Student: Which surface does this 74-residue minibinder cover on its target, an aspartate/glutamate racemase family protein from Enterobacterales?

Target: MSVVSNRGGRSPLVSIIESTCAEVQTQGLKKVGLVGTRFTMEADFFKRPFTEAGIQVVIPHSDEIDYIADKIHDELERGIIKPQTRDKFTAVIERMCQDEGIEAIILGCTELPLLFVGTELPVKALDTVDIHIETLFKALQ

Starting binder: GYEERERKYNEGQALKARKINGEDIDVEKEIKKILSKKQYAKYIALYNRLSSLFPISPEKAPAYRLFLMIEVLI

This is the structural model for those sequences.
């Protein structure tokens, strides 16, 4: 186990963000979308490892960010799953595919995978929780 | 909001740094102070999910808890 090695800030056990970036690199992707809380979508810390790896992170437009952040807070964090909300989140992701050319979408908060259960998105979804847990599991092998 | 998450994120990173630097701290007690009730419930759910995949030894548990605390703040 090497959790102790947070020196340099690149340990797989230190950062969900670094784990996600490594998965994106493994898949050979160069442009990915990000949806999550307002903090996640707008803060620089999430994007920095991707930029350093030559990967572009695309966030939604400001009105789309407002909608996504409000629905995460008001519905998803309360356990409320509405098909209408799913459809609108999907439409934002589709626009990012068509207009921005994203190759995958990062689901950057723990509630987002639950919204899309049983549906297919226009690009592959990268579930940061699953990726981080898999990284931690591998570190123990 | 954004400002609350940013403040807690910074507090969480500072806690992680203190533990990594060898300070003798009660990690679980400090995590409970930082996280809201809802965030703490999410953190507990994530920890339980991780531990269902493989056993977590007592000496490794503080590190995994700190990483999962950060995860619920982003």
């Amino acid at each position: 186990m090497s959790v102790v090695s947070n020196r340099g800030g690149r340990s797989p056990l230190v950062s969900i963000i670094e784990s996600t970036c490594a998965e994106v690199q493994t898949q050979g992707l160069k442009k990915v979308g990000l949806v999550g809380t307002r903090f996640t979508m707008e803060a620089d810390f999430f994007k920095r490892p991707f930029t350093e790896a030559g990967i572009q992170v695309v966030i939604p437009h400001s009105d789309e960010i407002d909608y996504i952040a409000d629905k995460i807070h008001d519905e998803l964090e309360r356990g409320i799953i509405k098909p209408q909300t799913r459809d609108k989140f999907t439409a934002v992701i589709e626009r990012m595919c068509q207009d921005e050319g994203i190759e995958a979408i990062i689901l950057g908060c723990t509630e987002l995978p639950l919204l899309f259960v049983g549906t297919e998105l226009p690009v592959k979804a990268l579930d940061t929780v699953d990726i981080h847990i898999e990284t931690l599991f591998k570190a123990l092998q | 909001g954004y400002e609350e998450r940013e403040r807690k994120y910074n507090e969480g990173q500072a806690l992680k740094a203190r533990k990594i630097n060898g300070e003798d701290i009660d990690v679980e007690k400090e995590i409970k102070k930082i996280l809201s009730k809802k965030q703490y419930a999410k953190y507990i759910a994530l920890y339980n999910r991780l531990s269902s995949l493989f056993p977590i030894s007592p000496e490794k548990a503080p590190a995994y808890r700190l990483f999962l605390m950060i995860e619920v703040l982003i």

Tutor: It covers several helices and adjoining loops, where hydrophobic side chains lie among charged ones. All structures and outcomes here are computed and would need experiments to confirm them. Each mutant is compared with the reference, the best design so far.

Student: Binder Ile20 has no steady partner, while Tyr64 touches target Leu13, Leu136 and Leu140. Does I20L/Y64R improve binding?

Tutor: No, predicted binding is worse. No reliable pose emerges. Arginine may suit those leucines poorly, but neither edit is isolated.

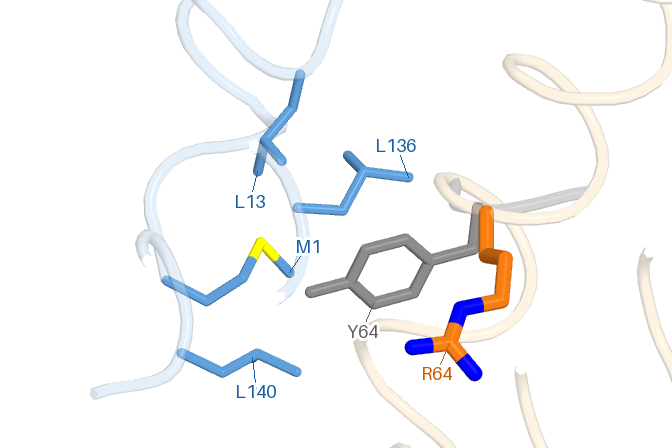
Y64R overlaid on the reference pose near target Leu13, Leu136 and Leu140, with the old side chain gray, the new orange and target residues blue. Dashes in these pictures mark polar contacts in a single prediction; the text counts only contacts that most of the models share.

Student: Binder Arg49 forms a salt bridge with target Asp130, and Phe67 meets target Leu13 and Val14. Does R49Y/F67V disrupt association?

Tutor: No, modelled association is about the same. Tyr49 rests on target Ile133, and Val67 keeps only target Leu13. New packing may offset the losses.

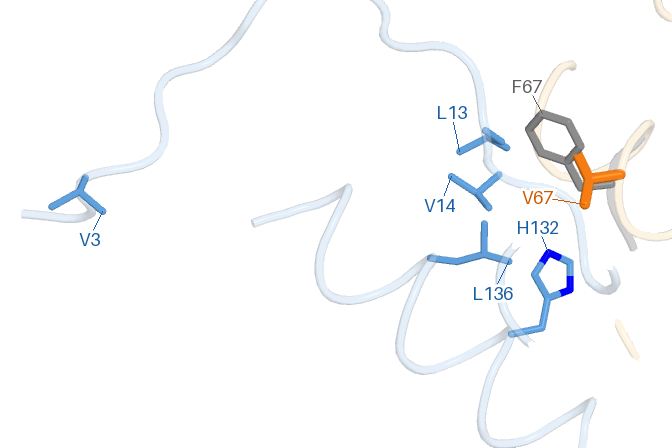
F67V near target Leu13 and Val14.

Student: Binder Tyr47 lacks a steady contact. With Y47F/F67Y, which also changes the ring on target Leu13 and Val14, is the binder stronger or weaker?

Tutor: Weaker, by prediction, with no dependable placement. Burying a hydroxyl at 67 could be costly, though removing one at 47 may also matter.

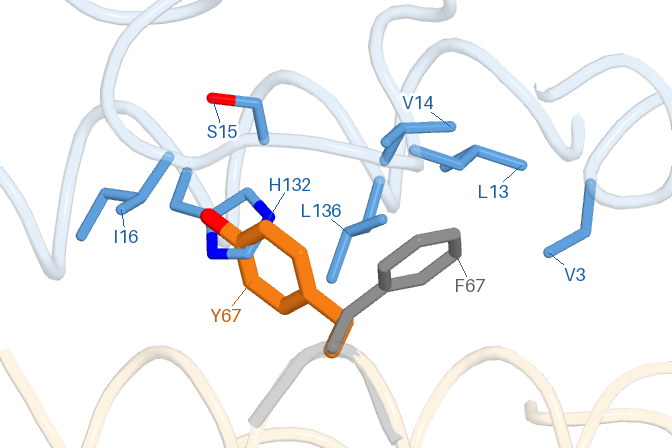
F67Y overlaid on the reference pose near target Leu13, Val14 and His132.

Student: Binder Ile74 lies against target Phe45 and Phe46, with a backbone hydrogen bond to target Thr40. True or false: I74W boosts affinity.

Tutor: False; predicted affinity goes down. The pose becomes uncertain, perhaps because tryptophan is too bulky here.

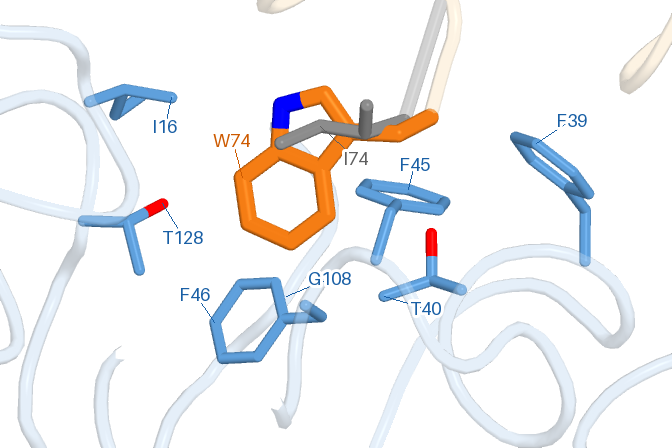
I74W near target Thr40, Phe45 and Phe46.

Student: Binder Tyr9 contacts target Phe39 and Phe45. Does binding get worse or better with Y9L?

Tutor: Worse, the prediction says, and without a trustworthy pose. Leucine probably cannot replace an aromatic ring against those phenylalanines.

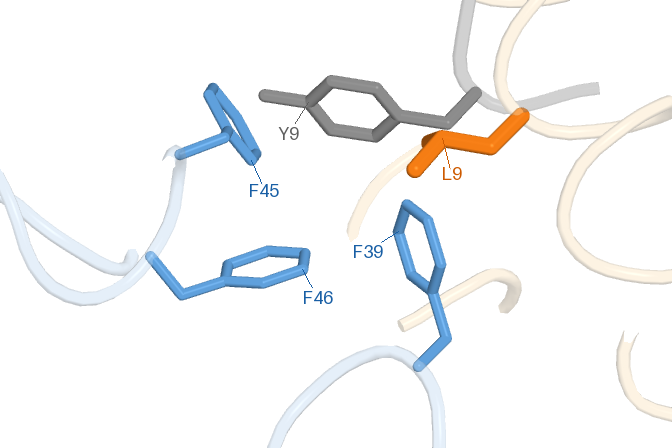
Y9L near target Phe39 and Phe45.

Student: Binder Glu6 also touches target Phe39. Does E6F/Y9L bind better?

Tutor: No, it is predicted to bind worse. Placement is again uncertain, so a ring at 6 apparently cannot make up for losing Tyr9.

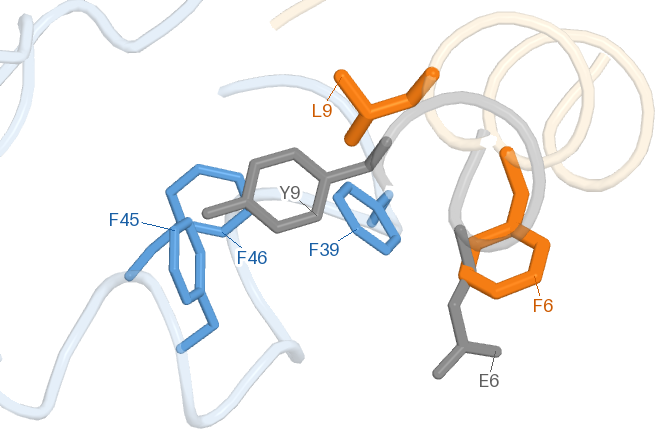
E6F/Y9L near target Phe39, Phe45 and Phe46.

Student: R49V/F67Y changes the partners of target Asp130, Leu13 and Val14. Does it disrupt association?

Tutor: Yes, computed association is disrupted, leaving no credible pose. Both Tyr67 mutants fare worse, which casts suspicion on the hydroxyl, but this one also removes a charge.

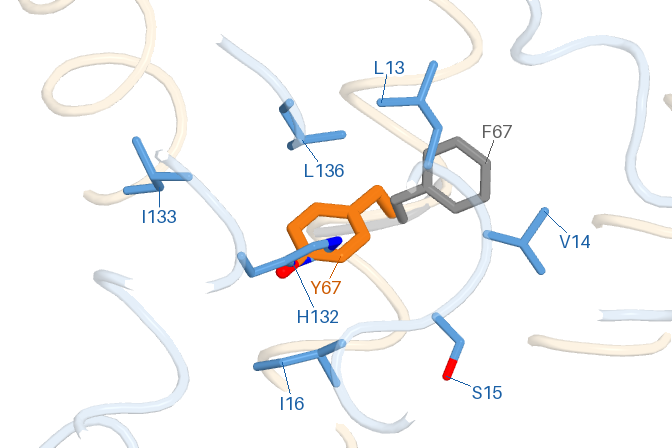
F67Y overlaid on the reference pose near target Leu13, Val14 and Ile16.

Student: F67H/I74M replaces the ring on target Leu13 and Val14 and the isoleucine on target Phe45 and Phe46. Stronger or weaker?

Tutor: Neither; predicted binding is comparable, in a different pose. His67 meets target Ile16, Val129, His132 and Ile133, hydrogen bonding to His132. Met74 touches target Ile16 and Phe46, with backbone hydrogen bonds to target Thr37 and Thr40. The shift seems to trade one set of contacts for another.

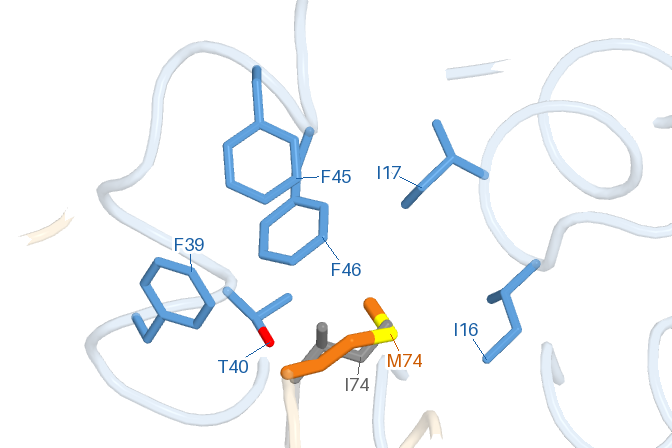
I74M near target Ile16, Thr40 and Phe46.

Student: Binder Tyr64 and Phe67 together cover target Leu13, Val14, Leu136 and Leu140. True or false: Y64V/F67H boosts affinity.

Tutor: True, predicted affinity rises greatly, and this becomes the reference. Val64 touches only target Leu140, while His67 retains target Leu13 and Val14. Smaller side chains may let the helix settle better, though neither edit alone can take the credit.

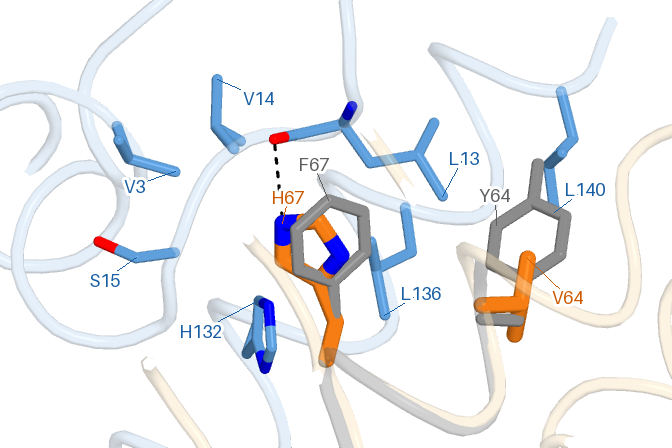
Y64V/F67H near target Leu13, Val14 and Leu140.

Student: Binder Lys42 pairs with target Glu111. Is binding worse or better with K42I?

Tutor: Worse is the expectation. Ile42 touches target Thr110, but the salt bridge is gone. Although binder Lys38 escapes a like charge, target Arg78, this acidic spot seems to need a positive partner.

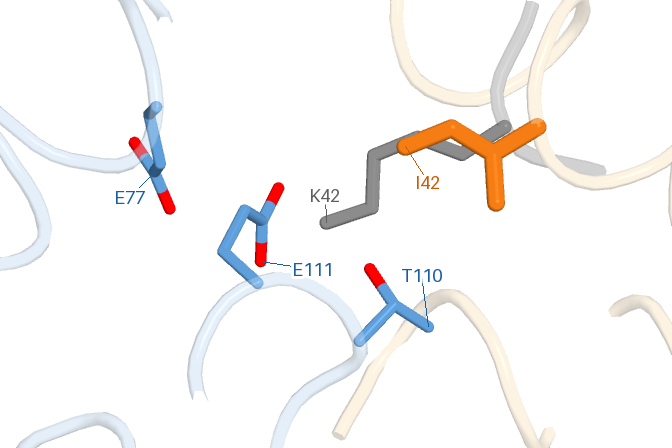
K42I near target Glu77, Thr110 and Glu111.

Student: Binder Ile20 now just grazes target Val3. Does I20D improve binding?

Tutor: Yes, predicted binding goes up, and the edit is kept. Asp20 has no steady partner, so direct contacts don't explain it. Elsewhere, binder His67 gains a hydrogen bond to the backbone of target Val14, while binder Glu71 loses packing against target His132.

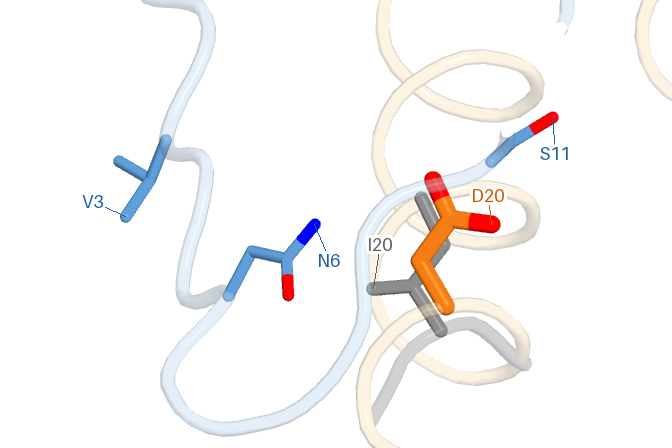
I20D near target Val3, Asn6 and Ser11.

Student: Binder Glu6 touches target Phe39, and Phe54 sits on target Phe137 and Leu140. Does E6I/F54S disrupt association?

Tutor: No, modelled association is essentially unaffected. Ile6 keeps target Phe39, and Ser54 keeps target Phe137. Binder Leu50 picks up target Leu140, possibly covering for the missing ring.

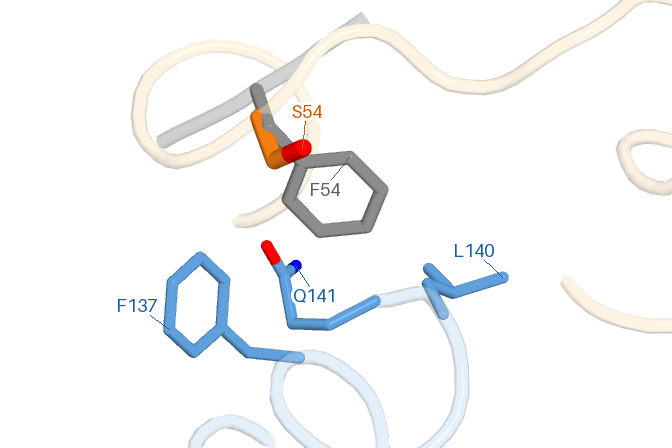
F54S near target Phe137, Leu140 and Gln141.

Student: E6L/L53R changes residues touching target Phe39 and Phe137, respectively. Would you call it stronger or weaker?

Tutor: Neither; the prediction is comparable to before. Both contacts persist, and Arg53 adds a salt bridge to target Glu134. That pairing may only repay the cost of shedding water.

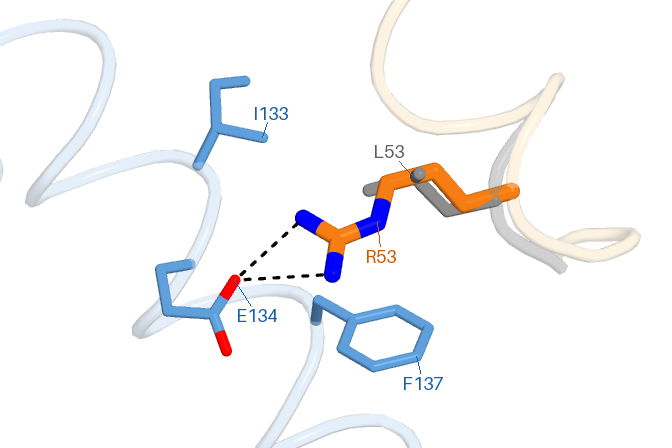
L53R near target Glu134 and Phe137.

Student: Binder Asp20 has no steady contact. True or false: D20N boosts affinity.

Tutor: False; computed affinity goes down. Asn20 also lacks a partner, and target His132 switches its hydrogen bond from binder Glu71 to His67. Since aspartate beats both isoleucine and asparagine, its charge may act at a distance, perhaps on target Arg10.

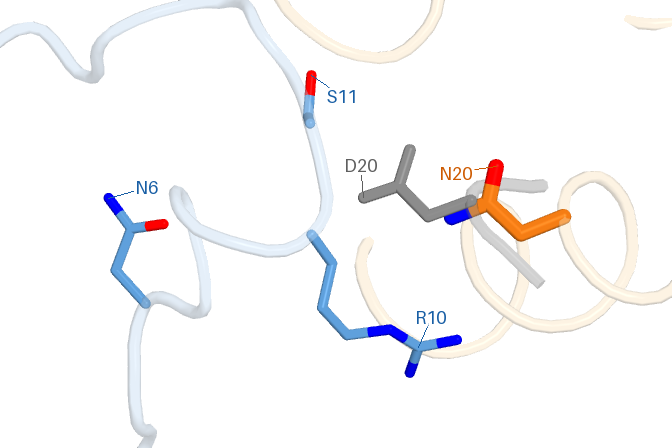
D20N near target Asn6, Arg10 and Ser11.

Student: Binder Glu6 still meets target Phe39, and Arg49 bridges to target Asp130. Is binding worse or better with E6Y/R49W?

Tutor: Far worse, as modelled. Tyr6 keeps target Phe39, and Trp49 reaches target Val129 and Ile133. However, the bridge disappears and binder Leu50 and Leu53 lose target Phe137, which plausibly outweighs the new packing.

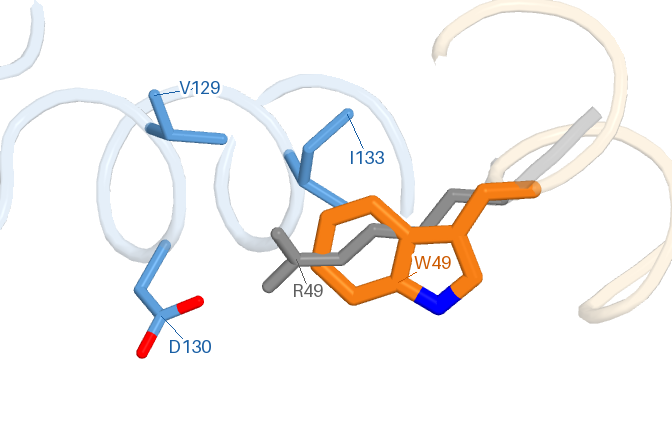
R49W near target Val129, Asp130 and Ile133.

Student: Does R49V alone, replacing that partner of target Asp130, improve binding?

Tutor: No, predicted binding is far worse. Val49 finds no steady partner, binder Lys42 loses its bridge to target Glu77, and binder His67 loses target Val14. Arginine's reach and charge seem important in this reference, although the starting design tolerates tyrosine alongside F67V.

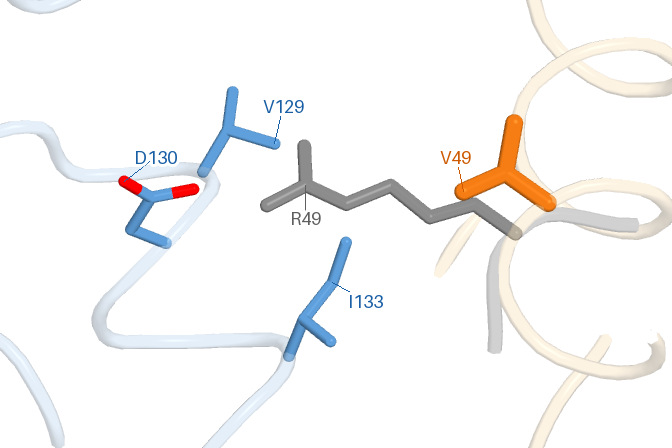
R49V near target Val129, Asp130 and Ile133.

Student: Binder Tyr2 contacts target Arg38, Phe39 and Glu42, while Ala63 brushes target Leu13. Does Y2I/A63M disrupt association?

Tutor: Yes, predicted association suffers. Ile2 loses target Glu42, Met63 only skims target Ser11 and Leu13, and binder His67 loses its hydrogen bond to target Val14. Either edit could be responsible.

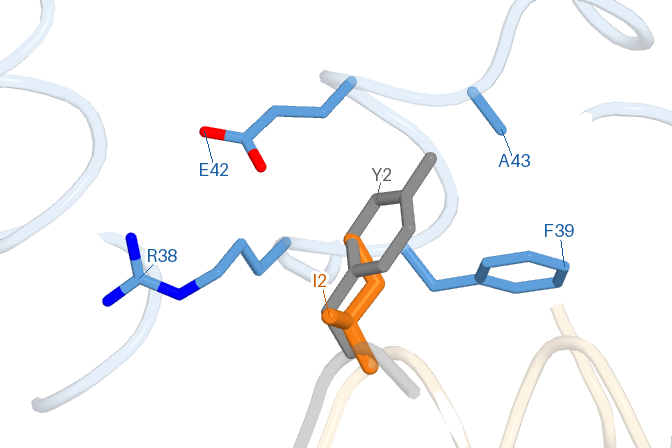
Y2I near target Arg38, Phe39 and Glu42.

Student: Binder Glu71 touches target Ile16 and hydrogen bonds to target His132. Does E71A give a stronger or weaker binder?

Tutor: Much stronger, by prediction, so it becomes the reference. Ala71 keeps target Ile16, and binder Leu68 now reaches target Leu136. Holding a carboxylate against hydrophobic surface probably costs more than its hydrogen bond returns.

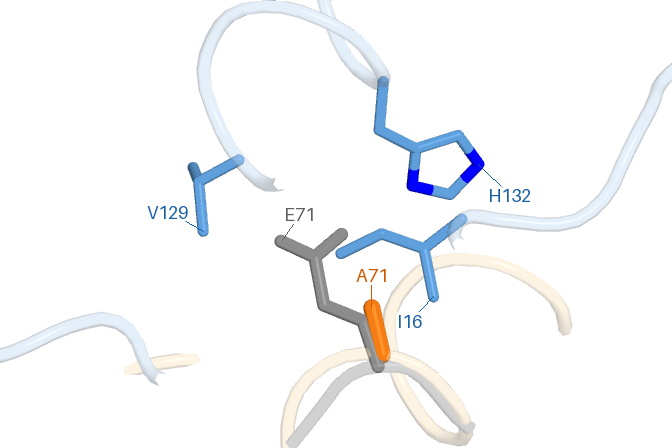
E71A near target Ile16, Val129 and His132.

Student: Binder Phe54 touches target Phe137 and Leu140, and binder Lys60 also meets that leucine. True or false: F54T/K60D boosts affinity.

Tutor: True, predicted affinity goes up, and both edits stay. Those contacts remain, while Thr54 hydrogen bonds to target Gln141 and Asp60 forms salt bridges with target Arg7 and Arg10. Better polar pairing is a likely reason, though each edit's share is unknown.

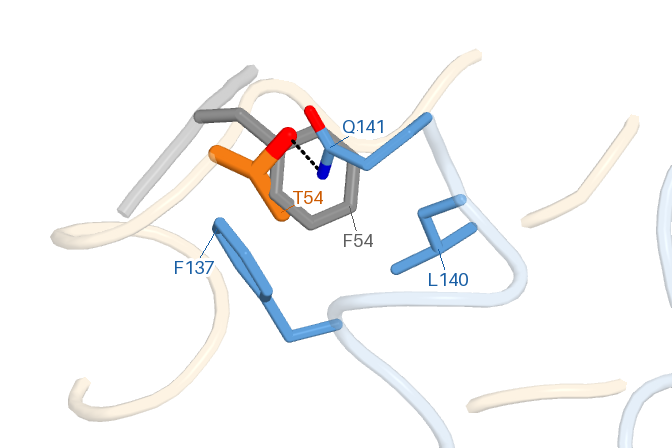
F54T near target Phe137, Leu140 and Gln141.

Student: Which design is best overall?

Tutor: The one carrying I20D/F54T/K60D/Y64V/F67H/E71A, predicted to bind far better than the start.

Final binder: GYEERERKYNEGQALKARKDNGEDIDVEKEIKKILSKKQYAKYIALYNRLSSLTPISPEDAPAVRLHLMIAVLI

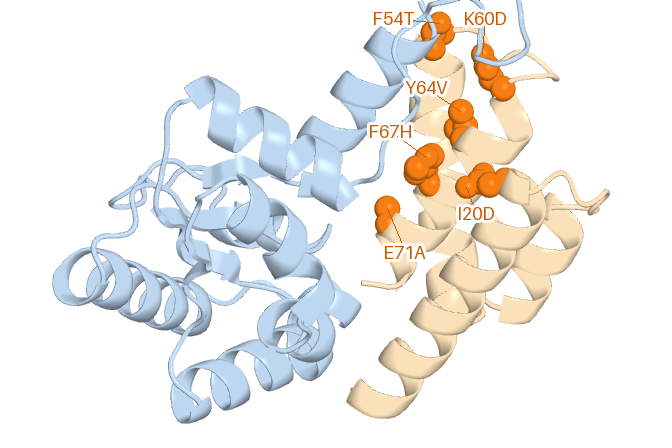
The final complex, with the target pale blue, the binder pale orange and side chains that differ from the start as orange spheres.

Student: What does this target want from a binder?

Tutor: The predictions favor hydrophobic coverage that fits. Binder Tyr2, Tyr9 and Ile74 cover the patch formed by target Phe39, Phe45 and Phe46. Binder Leu50, Leu53 and Leu68 cover the helix bearing target Leu136 and Phe137. Near target Leu13 and Ile16, they favor modest size: valine at 64 together with histidine at 67, and alanine at 71.

Around these, they favor complementary charges: binder Arg5 and Lys42 facing target Glu77, Lys42 also reaching target Glu111, and Arg49 facing target Asp130. Aspartate suits binder position 20, and Asp60 together with Thr54 suits the target's N-terminal arginines and Gln141. Binder positions 6 and 53 accept some variation.

They argue against leucine at binder position 9, tryptophan at 74, glutamate at 71, and branched hydrophobic residues in place of the charges at 42 and 49.